User: The target is a cell wall-associated NlpC family hydrolase from Nocardioidaceae.

Target sequence: MSTIATRAAARLLVVPLLASASLFSSAPAAHADDPTGSSLVPAAEIAKDEAAEHPHHASGHDKAEEKAAKRVAKVMNTVRSRAGKPYVYGAAGPNAFDCSGLVQWVYRHVGKNLPRTSGAQAGATRRVRNPQVGDLVFFTSGGRVYHVGIYAGNHTLWHASRPGVPVRRDRIWTGSVFYGHVR

Starting minibinder: QQESEKMKEFFAEFPEMREDFTMYVDFFRYIHPNSKLTNDELFEKFKSENKEVIEELKKEQEQ

Predicted complex (target, then binder):
């Protein structure tokens, strides 16, 4: 499957790799070219150490990154838990949703009280050019926001779209979008 | 409805965008139930809204 490479190339997923020294082929090369300066150490030796330990003691920046990653994981686990729930106009959970109701319900579980409507949600987030998993995707027509969902990486989102379609993950099907980070 | 010849040619060149267009039309019909736009007209709107994506796919194919 070819992807839209340029969109994803600058922004891989939020760094889920707390154990980065694994001998794993998961790094798509952004950091692959000898970034540690640890040259020629056998991969097996590095892998042994990684399997047993955390990569380092956290600094202040590392703690903030861990907290953000945990929030993102909670957001995504929470929205996935609603997969299959029906769309109902005006609903905000726990067993039926409209687009902004789903977003509001999910983010409440990480202590964020977003407004009820998609337009108000857009105003309550910081606009970002390159979304990260967990950011909001706002769909526009004529300058107005008409739909919202939660960015799930790889040009996809989780959303409650319309009657007869359950909460699910879909591709972002139009370029008429912008993204918002929930502070 | 039935795909026009230019739609068939486009989706032969950019097969991954067929699902995107299907979703675009389905959602457009939900949002604008009284619209008289044809699928061909929606196809042109879809392409105009996805110019950047189309440009990037063309560049990848030229590699």
């Amino acid at each position: 499957m070819s992807t839209i490479a340029t969109r994803a190339a600058a922004r891989l997923l939020v760094v889920p790799l707390l154990a980065s020294a694994s001998l794993f082929s998961s790094a798509p090369a952004a950091h692959a070219d000898d970034p540690t300066g640890s040259s020629l150490v056998p991969a097996a030796e590095i892998a042994k150490d990684e399997a047993a330990e955390h990569p380092h003691h956290a600094s202040g920046h590392d703690k903030a990154e861990e907290k953000a990653a945990k929030r993102v994981a909670k957001v995504m686990n929470t929205v996935r838990s609603r997969a299959g729930k029906p769309y109902v106009y005006g609903a905000a959970g726990p067993n039926a949703f409209d687009c902004s109701g789903l977003v509001q319900w999910v983010y409440r579980h990480v202590g964020k009280n977003l407004p009820r409507t998609s337009g108000a949600q857009a105003g309550a987030t910081r606009r970002v050019r390159n979304p990260q998993v967990g950011d909001l995707v706002f769909f526009t027509s004529g300058g107005r926001v008409y739909h919202v969902g939660i960015y799930a990486g790889n040009h996809t989102l989780w959303h409650a779209s319309r009657p007869g379609v359950p909460v699910r993950r879909d591709r972002i099907w139009t370029g008429s979008v912008f993204y918002g980070h929930v502070r | 409805q039935q795909e026009s010849e230019k739609m068939k040619e486009f989706f032969a060149e950019f097969p991954e965008m067929r699902e995107d267009f299907t979703m675009y039309v389905d959602f457009f019909r939900y949002i604008h139930p009284n619209s008289k736009l044809t699928n061909d007209e929606l196809f042109e709107k879809f392409k105009s809204e996805n110019k950047e994506v189309i440009e990037e796919l063309k560049k990848e194919q030229e590699q």

Model: All structures and binding effects discussed here are computed predictions; none is measured.

User: Is mutating the binder's tyrosine 24 to arginine predicted to improve on the starting design, our reference?

Model: No, it is a predicted step backward. Tyr24, in the binder's second helix, rests against the target's Trp173 and Thr174. The mutant cannot be placed reliably, but a flexible, charged chain is probably a poor substitute for that ring.

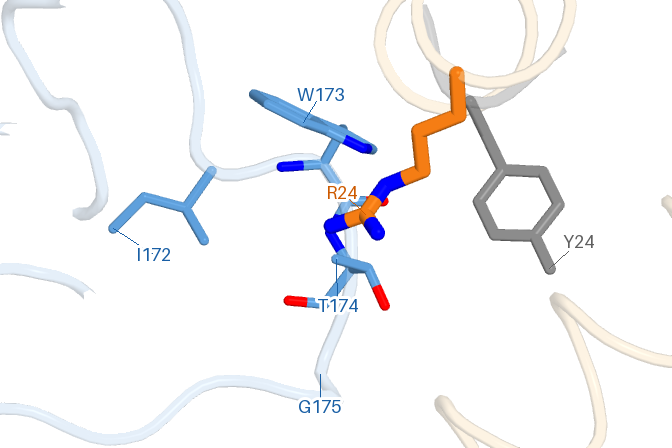
Tyrosine 24 to arginine, overlaid on the reference pose near the target's Trp173 and Thr174, with the old side chain gray, the new orange and target residues blue. In every panel, a dashed line is a polar contact in that particular model; some don't hold up in repeat predictions, and the text doesn't count them.

User: Which way does affinity move with aspartate 20 to phenylalanine, methionine 23 to asparagine and isoleucine 31 to valine?

Model: Sharply downward, in the prediction. In the reference, Asp20 forms a salt bridge with the target's Arg171 and touches Trp173, Met23 lies against Asp170 and Trp173, and Ile31 meets Tyr146. The mutant's pose is uncertain. Losing the charge pair and shrinking two hydrophobic side chains could each contribute.

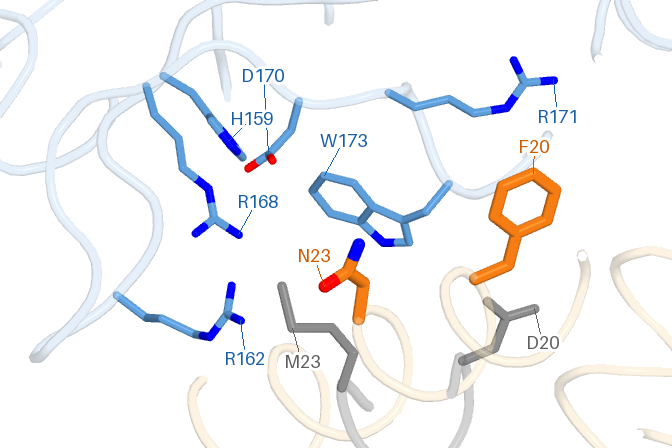
Aspartate 20 to phenylalanine and methionine 23 to asparagine, near the target's Asp170, Arg171 and Trp173.

User: Does glutamate 49 to isoleucine compromise binding?

Model: Yes, it is predicted to. Glu49, in the binder's third helix, hydrogen-bonds to the target's Thr174, touches Ser176 and makes a backbone-to-backbone hydrogen bond with Gly175. No dependable pose emerges, perhaps because isoleucine's side chain cannot hydrogen-bond to this polar loop.

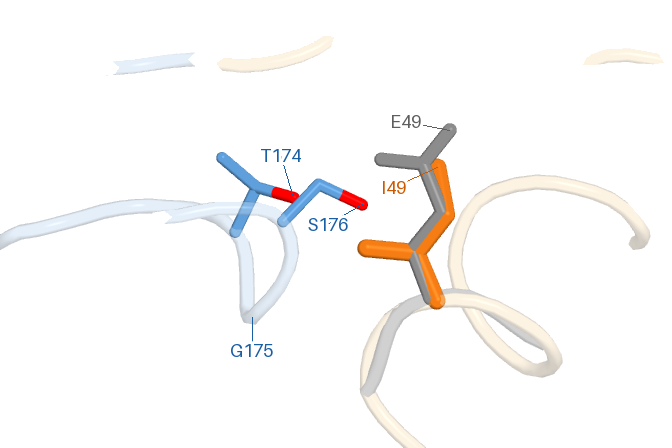
Glutamate 49 to isoleucine, overlaid on the reference pose beside the target's Thr174, Gly175 and Ser176.

User: Is tyrosine 24 to glutamine an improvement?

Model: No, it is computed to be worse, and its placement is unclear. Glutamine is neutral, so arginine's charge is unlikely to be the whole problem. Both remove the ring that covers the target's Trp173 and Thr174.

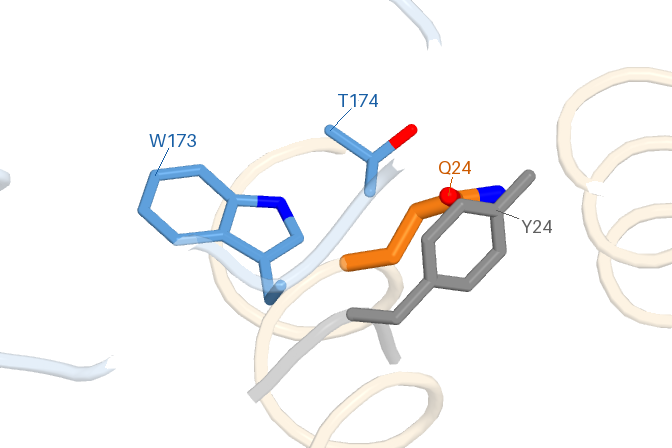
Tyrosine 24 to glutamine, beside the target's Trp173 and Thr174.

User: Where does affinity go with tyrosine 24 to glutamate, tyrosine 30 to serine and glutamate 56 to leucine?

Model: Predicted affinity falls steeply, with no trustworthy pose. Besides Tyr24, the binder gives up Tyr30, which leans on the target's Arg162 and Pro163. Glu56 has no lasting target contact. The loss of two interface rings is a plausible cause, though the mutations cannot be separated.

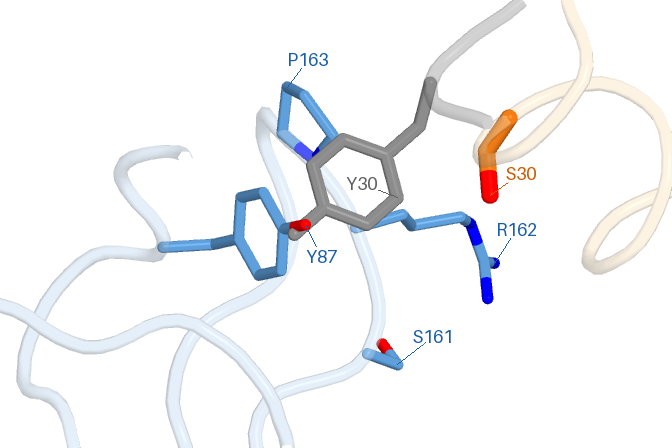
Tyrosine 30 to serine, near the target's Tyr87, Arg162 and Pro163.

User: Do methionine 23 to phenylalanine, isoleucine 31 to leucine and glutamate 49 to asparagine weaken binding?

Model: Yes, the model expects weaker binding and cannot settle the complex. The first two stay hydrophobic but change the shapes presented to the target's Trp173 and Tyr146, while asparagine may be too short to bond to Thr174 as Glu49 does. Any of them could be responsible.

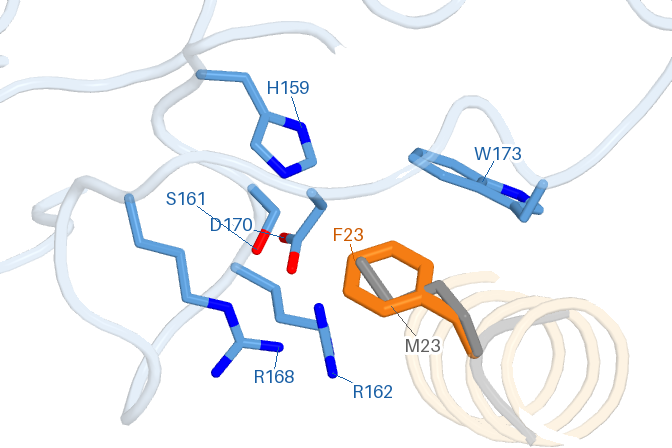
Methionine 23 to phenylalanine, overlaid on the reference pose near the target's Asp170 and Trp173.

User: Does glutamate 49 to tyrosine beat the reference?

Model: No, it is a large predicted step backward, without a reliable pose. Tyrosine can hydrogen-bond, but its bulky ring probably cannot reproduce glutamate's fit against the target's Thr174 and Ser176.

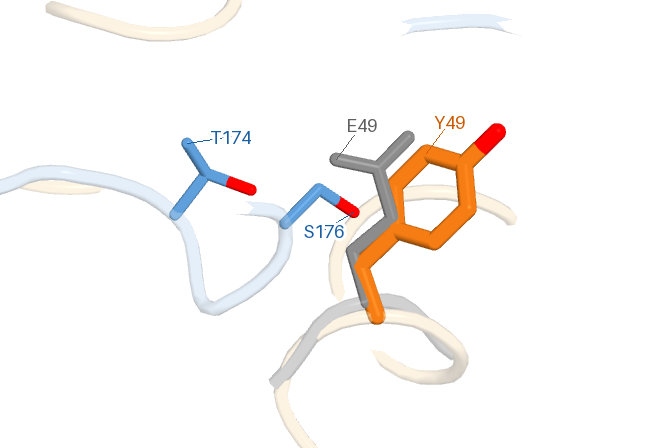
Glutamate 49 to tyrosine, overlaid on the reference pose beside the target's Thr174 and Ser176.

User: Which direction does affinity take with glutamate 19 to lysine, aspartate 20 to serine and phenylalanine 46 to leucine?

Model: Far downward, as modelled, and the docking is unresolved. The binder's Glu19 only grazes the target's Arg171, as Phe46 does Trp173. Removing Asp20's salt bridge while placing a positive lysine near Arg171 may turn attraction into repulsion, although the leucine could matter too.

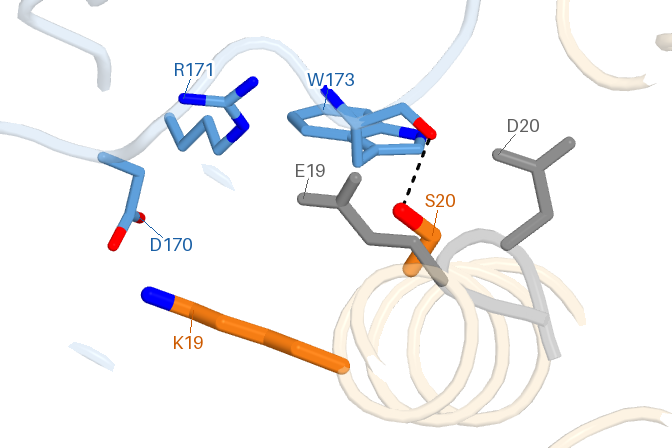
Glutamate 19 to lysine and aspartate 20 to serine, near the target's Asp170, Arg171 and Trp173.

User: Do methionine 7 to glutamine, asparagine 50 to glutamine and valine 53 to leucine compromise binding?

Model: No, they are a predicted improvement, and this mutant becomes the reference. The binder's Asn50 touches the target's Thr174 and hydrogen-bonds to the Gly175 backbone. In a shifted pose, Gln50 keeps both and also bonds to the Trp173 backbone. Its extra reach may explain the gain, but it is not tested alone. Positions 7 and 53 have no steady target contact before or after.

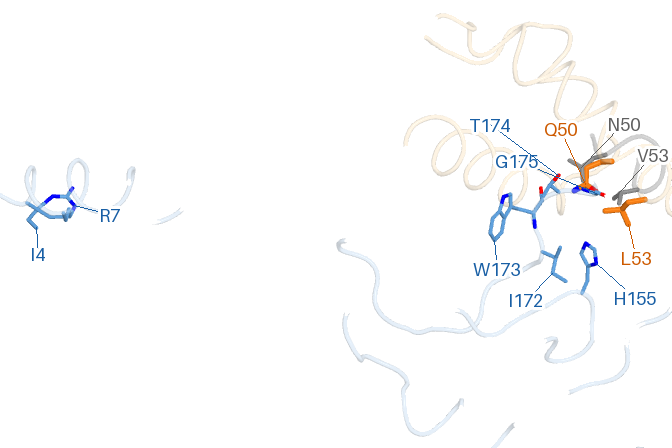
Asparagine 50 to glutamine and valine 53 to leucine, near the target's Trp173, Thr174 and Gly175.

User: Is the mutant with glutamate 13 to lysine, glutamine 50 to asparagine and leucine 53 to isoleucine an improvement?

Model: No, it is predicted to be much worse, and cannot be positioned with confidence. Shortening Gln50 presumably forfeits the bond to the target's Trp173 backbone. The binder's Glu13 and Leu53 make no persistent target contacts, but indirect effects remain possible.

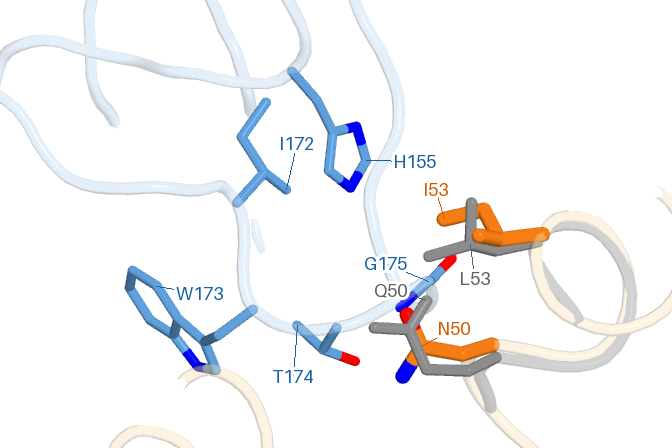
Glutamine 50 to asparagine and leucine 53 to isoleucine, overlaid on the reference pose near the target's Trp173, Thr174 and Gly175.

User: Which way does tyrosine 24 to valine move affinity?

Model: Strongly downward in the prediction, with no clear binding mode. Hydrophobicity alone seems insufficient here: valine is probably too short to cover the target's Trp173 and Thr174, and its branching suits helices poorly.

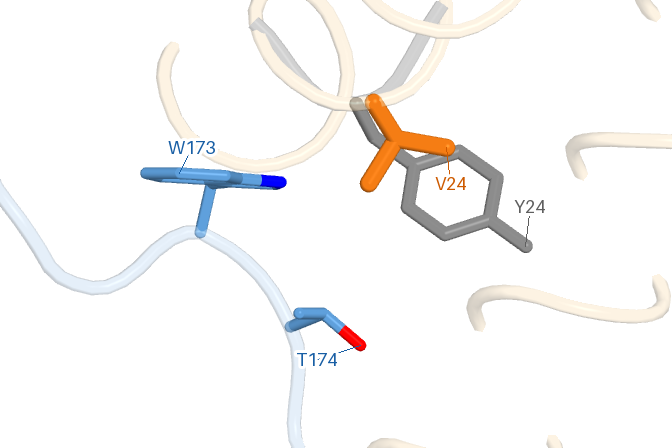
Tyrosine 24 to valine, overlaid on the reference pose beside the target's Trp173 and Thr174.

User: Do tyrosine 30 to serine, glutamate 49 to aspartate and leucine 53 to asparagine hurt binding?

Model: Yes, predicted binding suffers greatly, and the pose moves. The binder's Ser30 loses the target's Pro163 and only brushes Arg162. In the reference, Glu49 hydrogen-bonds to Thr174, Ser176 and Gly175, whereas Asp49 hardly reaches them despite having the same charge. Position 53 still makes no steady contact. Lost length at 30 and 49 likely matters, in unknown proportions.

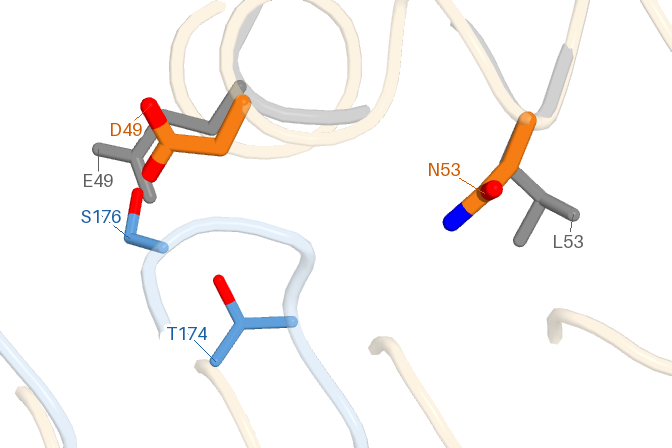
Glutamate 49 to aspartate and leucine 53 to asparagine, with the reference binder overlaid on the new pose near the target's Thr174 and Ser176.

User: Does phenylalanine 46 to tryptophan improve on the reference?

Model: Yes, it is a predicted improvement and is carried forward. Phe46, in the binder's third helix, scarcely meets the target's Trp173, whereas Trp46 hydrogen-bonds to that residue's backbone. The indole NH, a donor that phenylalanine lacks, probably accounts for the gain. The binder's Glu49 also settles against Ser176.

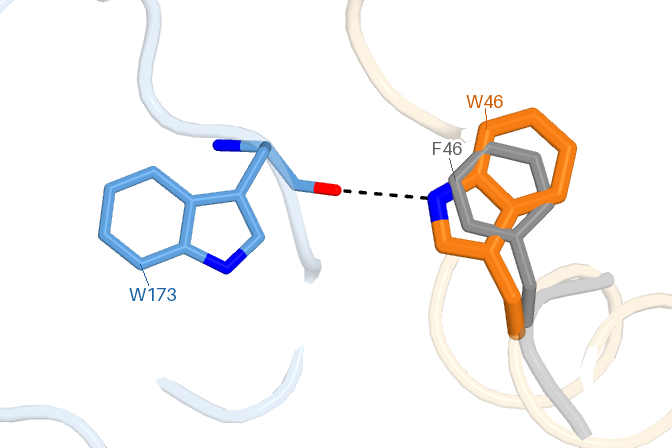
Phenylalanine 46 to tryptophan, with the earlier binder overlaid on the new pose beside the target's Trp173.

User: Where does affinity move with phenylalanine 27 to methionine?

Model: Upward, according to the prediction, making this the new reference. Phe27, in the second helix, contacts the target's Tyr146, His147, Ser161, Arg162 and Trp173. Met27 keeps all but Tyr146. The pose shifts, the binder's Asp26 now nestles against Arg162, and its Tyr30 touches and hydrogen-bonds to the target's Tyr87. A slimmer, flexible side chain may let the helix seat better.

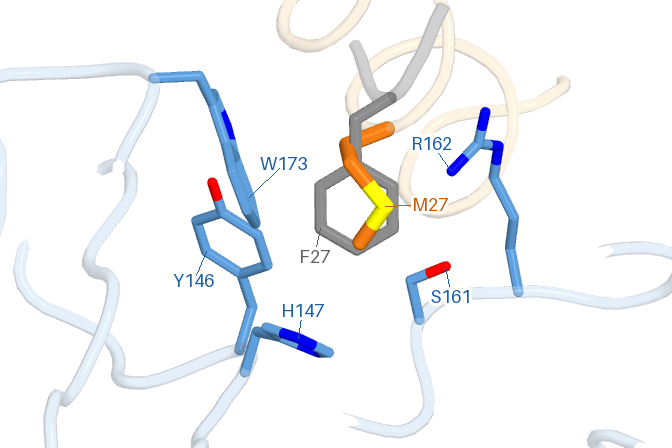
Phenylalanine 27 to methionine, among the target's Tyr146, His147, Ser161, Arg162 and Trp173.

User: Does tyrosine 24 to tryptophan compromise binding?

Model: Yes, severely in the prediction. Trp24 still meets the target's Trp173 but loses Thr174, and the pose shifts. The binder's Glu49 loses its Gly175 backbone bond and its packing against Ser176, while Gln50 trades its Trp173 backbone bond for one to Thr174. The larger ring seems to unsettle the third helix's hold, suggesting that position 24 needs tyrosine's particular size and shape.

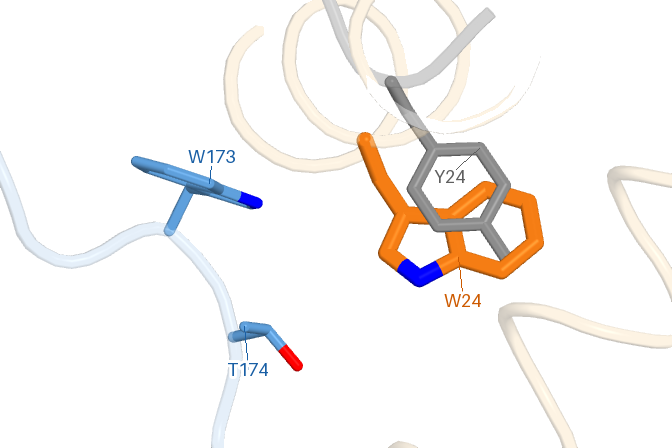
Tyrosine 24 to tryptophan, beside the target's Trp173 and Thr174.

User: Which design is best overall, and what does this target want from a binder?

Model: The best carries methionine 7 to glutamine, phenylalanine 27 to methionine, phenylalanine 46 to tryptophan, asparagine 50 to glutamine and valine 53 to leucine. It is predicted to bind far better than the starting design, with a confidently modelled interface.

Final sequence: QQESEKQKEFFAEFPEMREDFTMYVDMFRYIHPNSKLTNDELFEKWKSEQKELIEELKKEQEQ

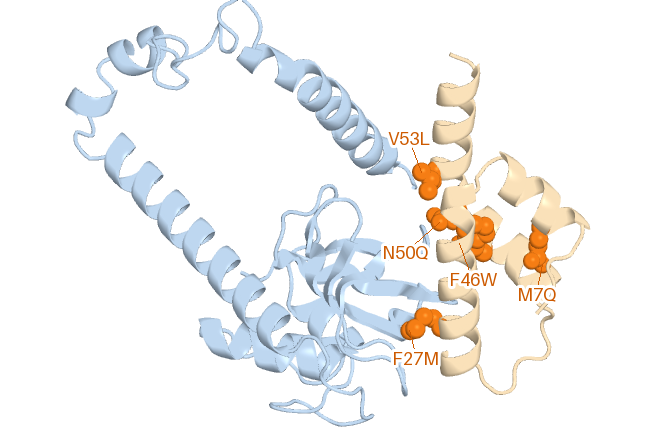
The final complex, with the target pale blue, the binder pale orange and side chains that differ from the start as orange spheres.

The predictions favor a binder that surrounds the target's Trp173 and hydrogen-bonds along the loop from there to Ser176. On the binder's second helix, that means tyrosine at 24 and flexible methionine at 27. Also worth retaining, though less directly tested, are acidic Asp20 and Asp26 facing the target's Arg171 and Arg162, hydrophobic Met23 and Ile31 against Trp173 and Tyr146, and Tyr30 against Tyr87, Arg162 and Pro163.

On the third helix, they favor hydrogen-bonding side chains long enough to reach the loop: Trp46, Glu49 and probably Gln50. They disfavor smaller, larger or charged replacements for Tyr24 and hydrophobic or bulky ones for Glu49. On the evidence of combined mutants, they also disfavor removing the charge at 20 or shortening residues 30, 49 and 50.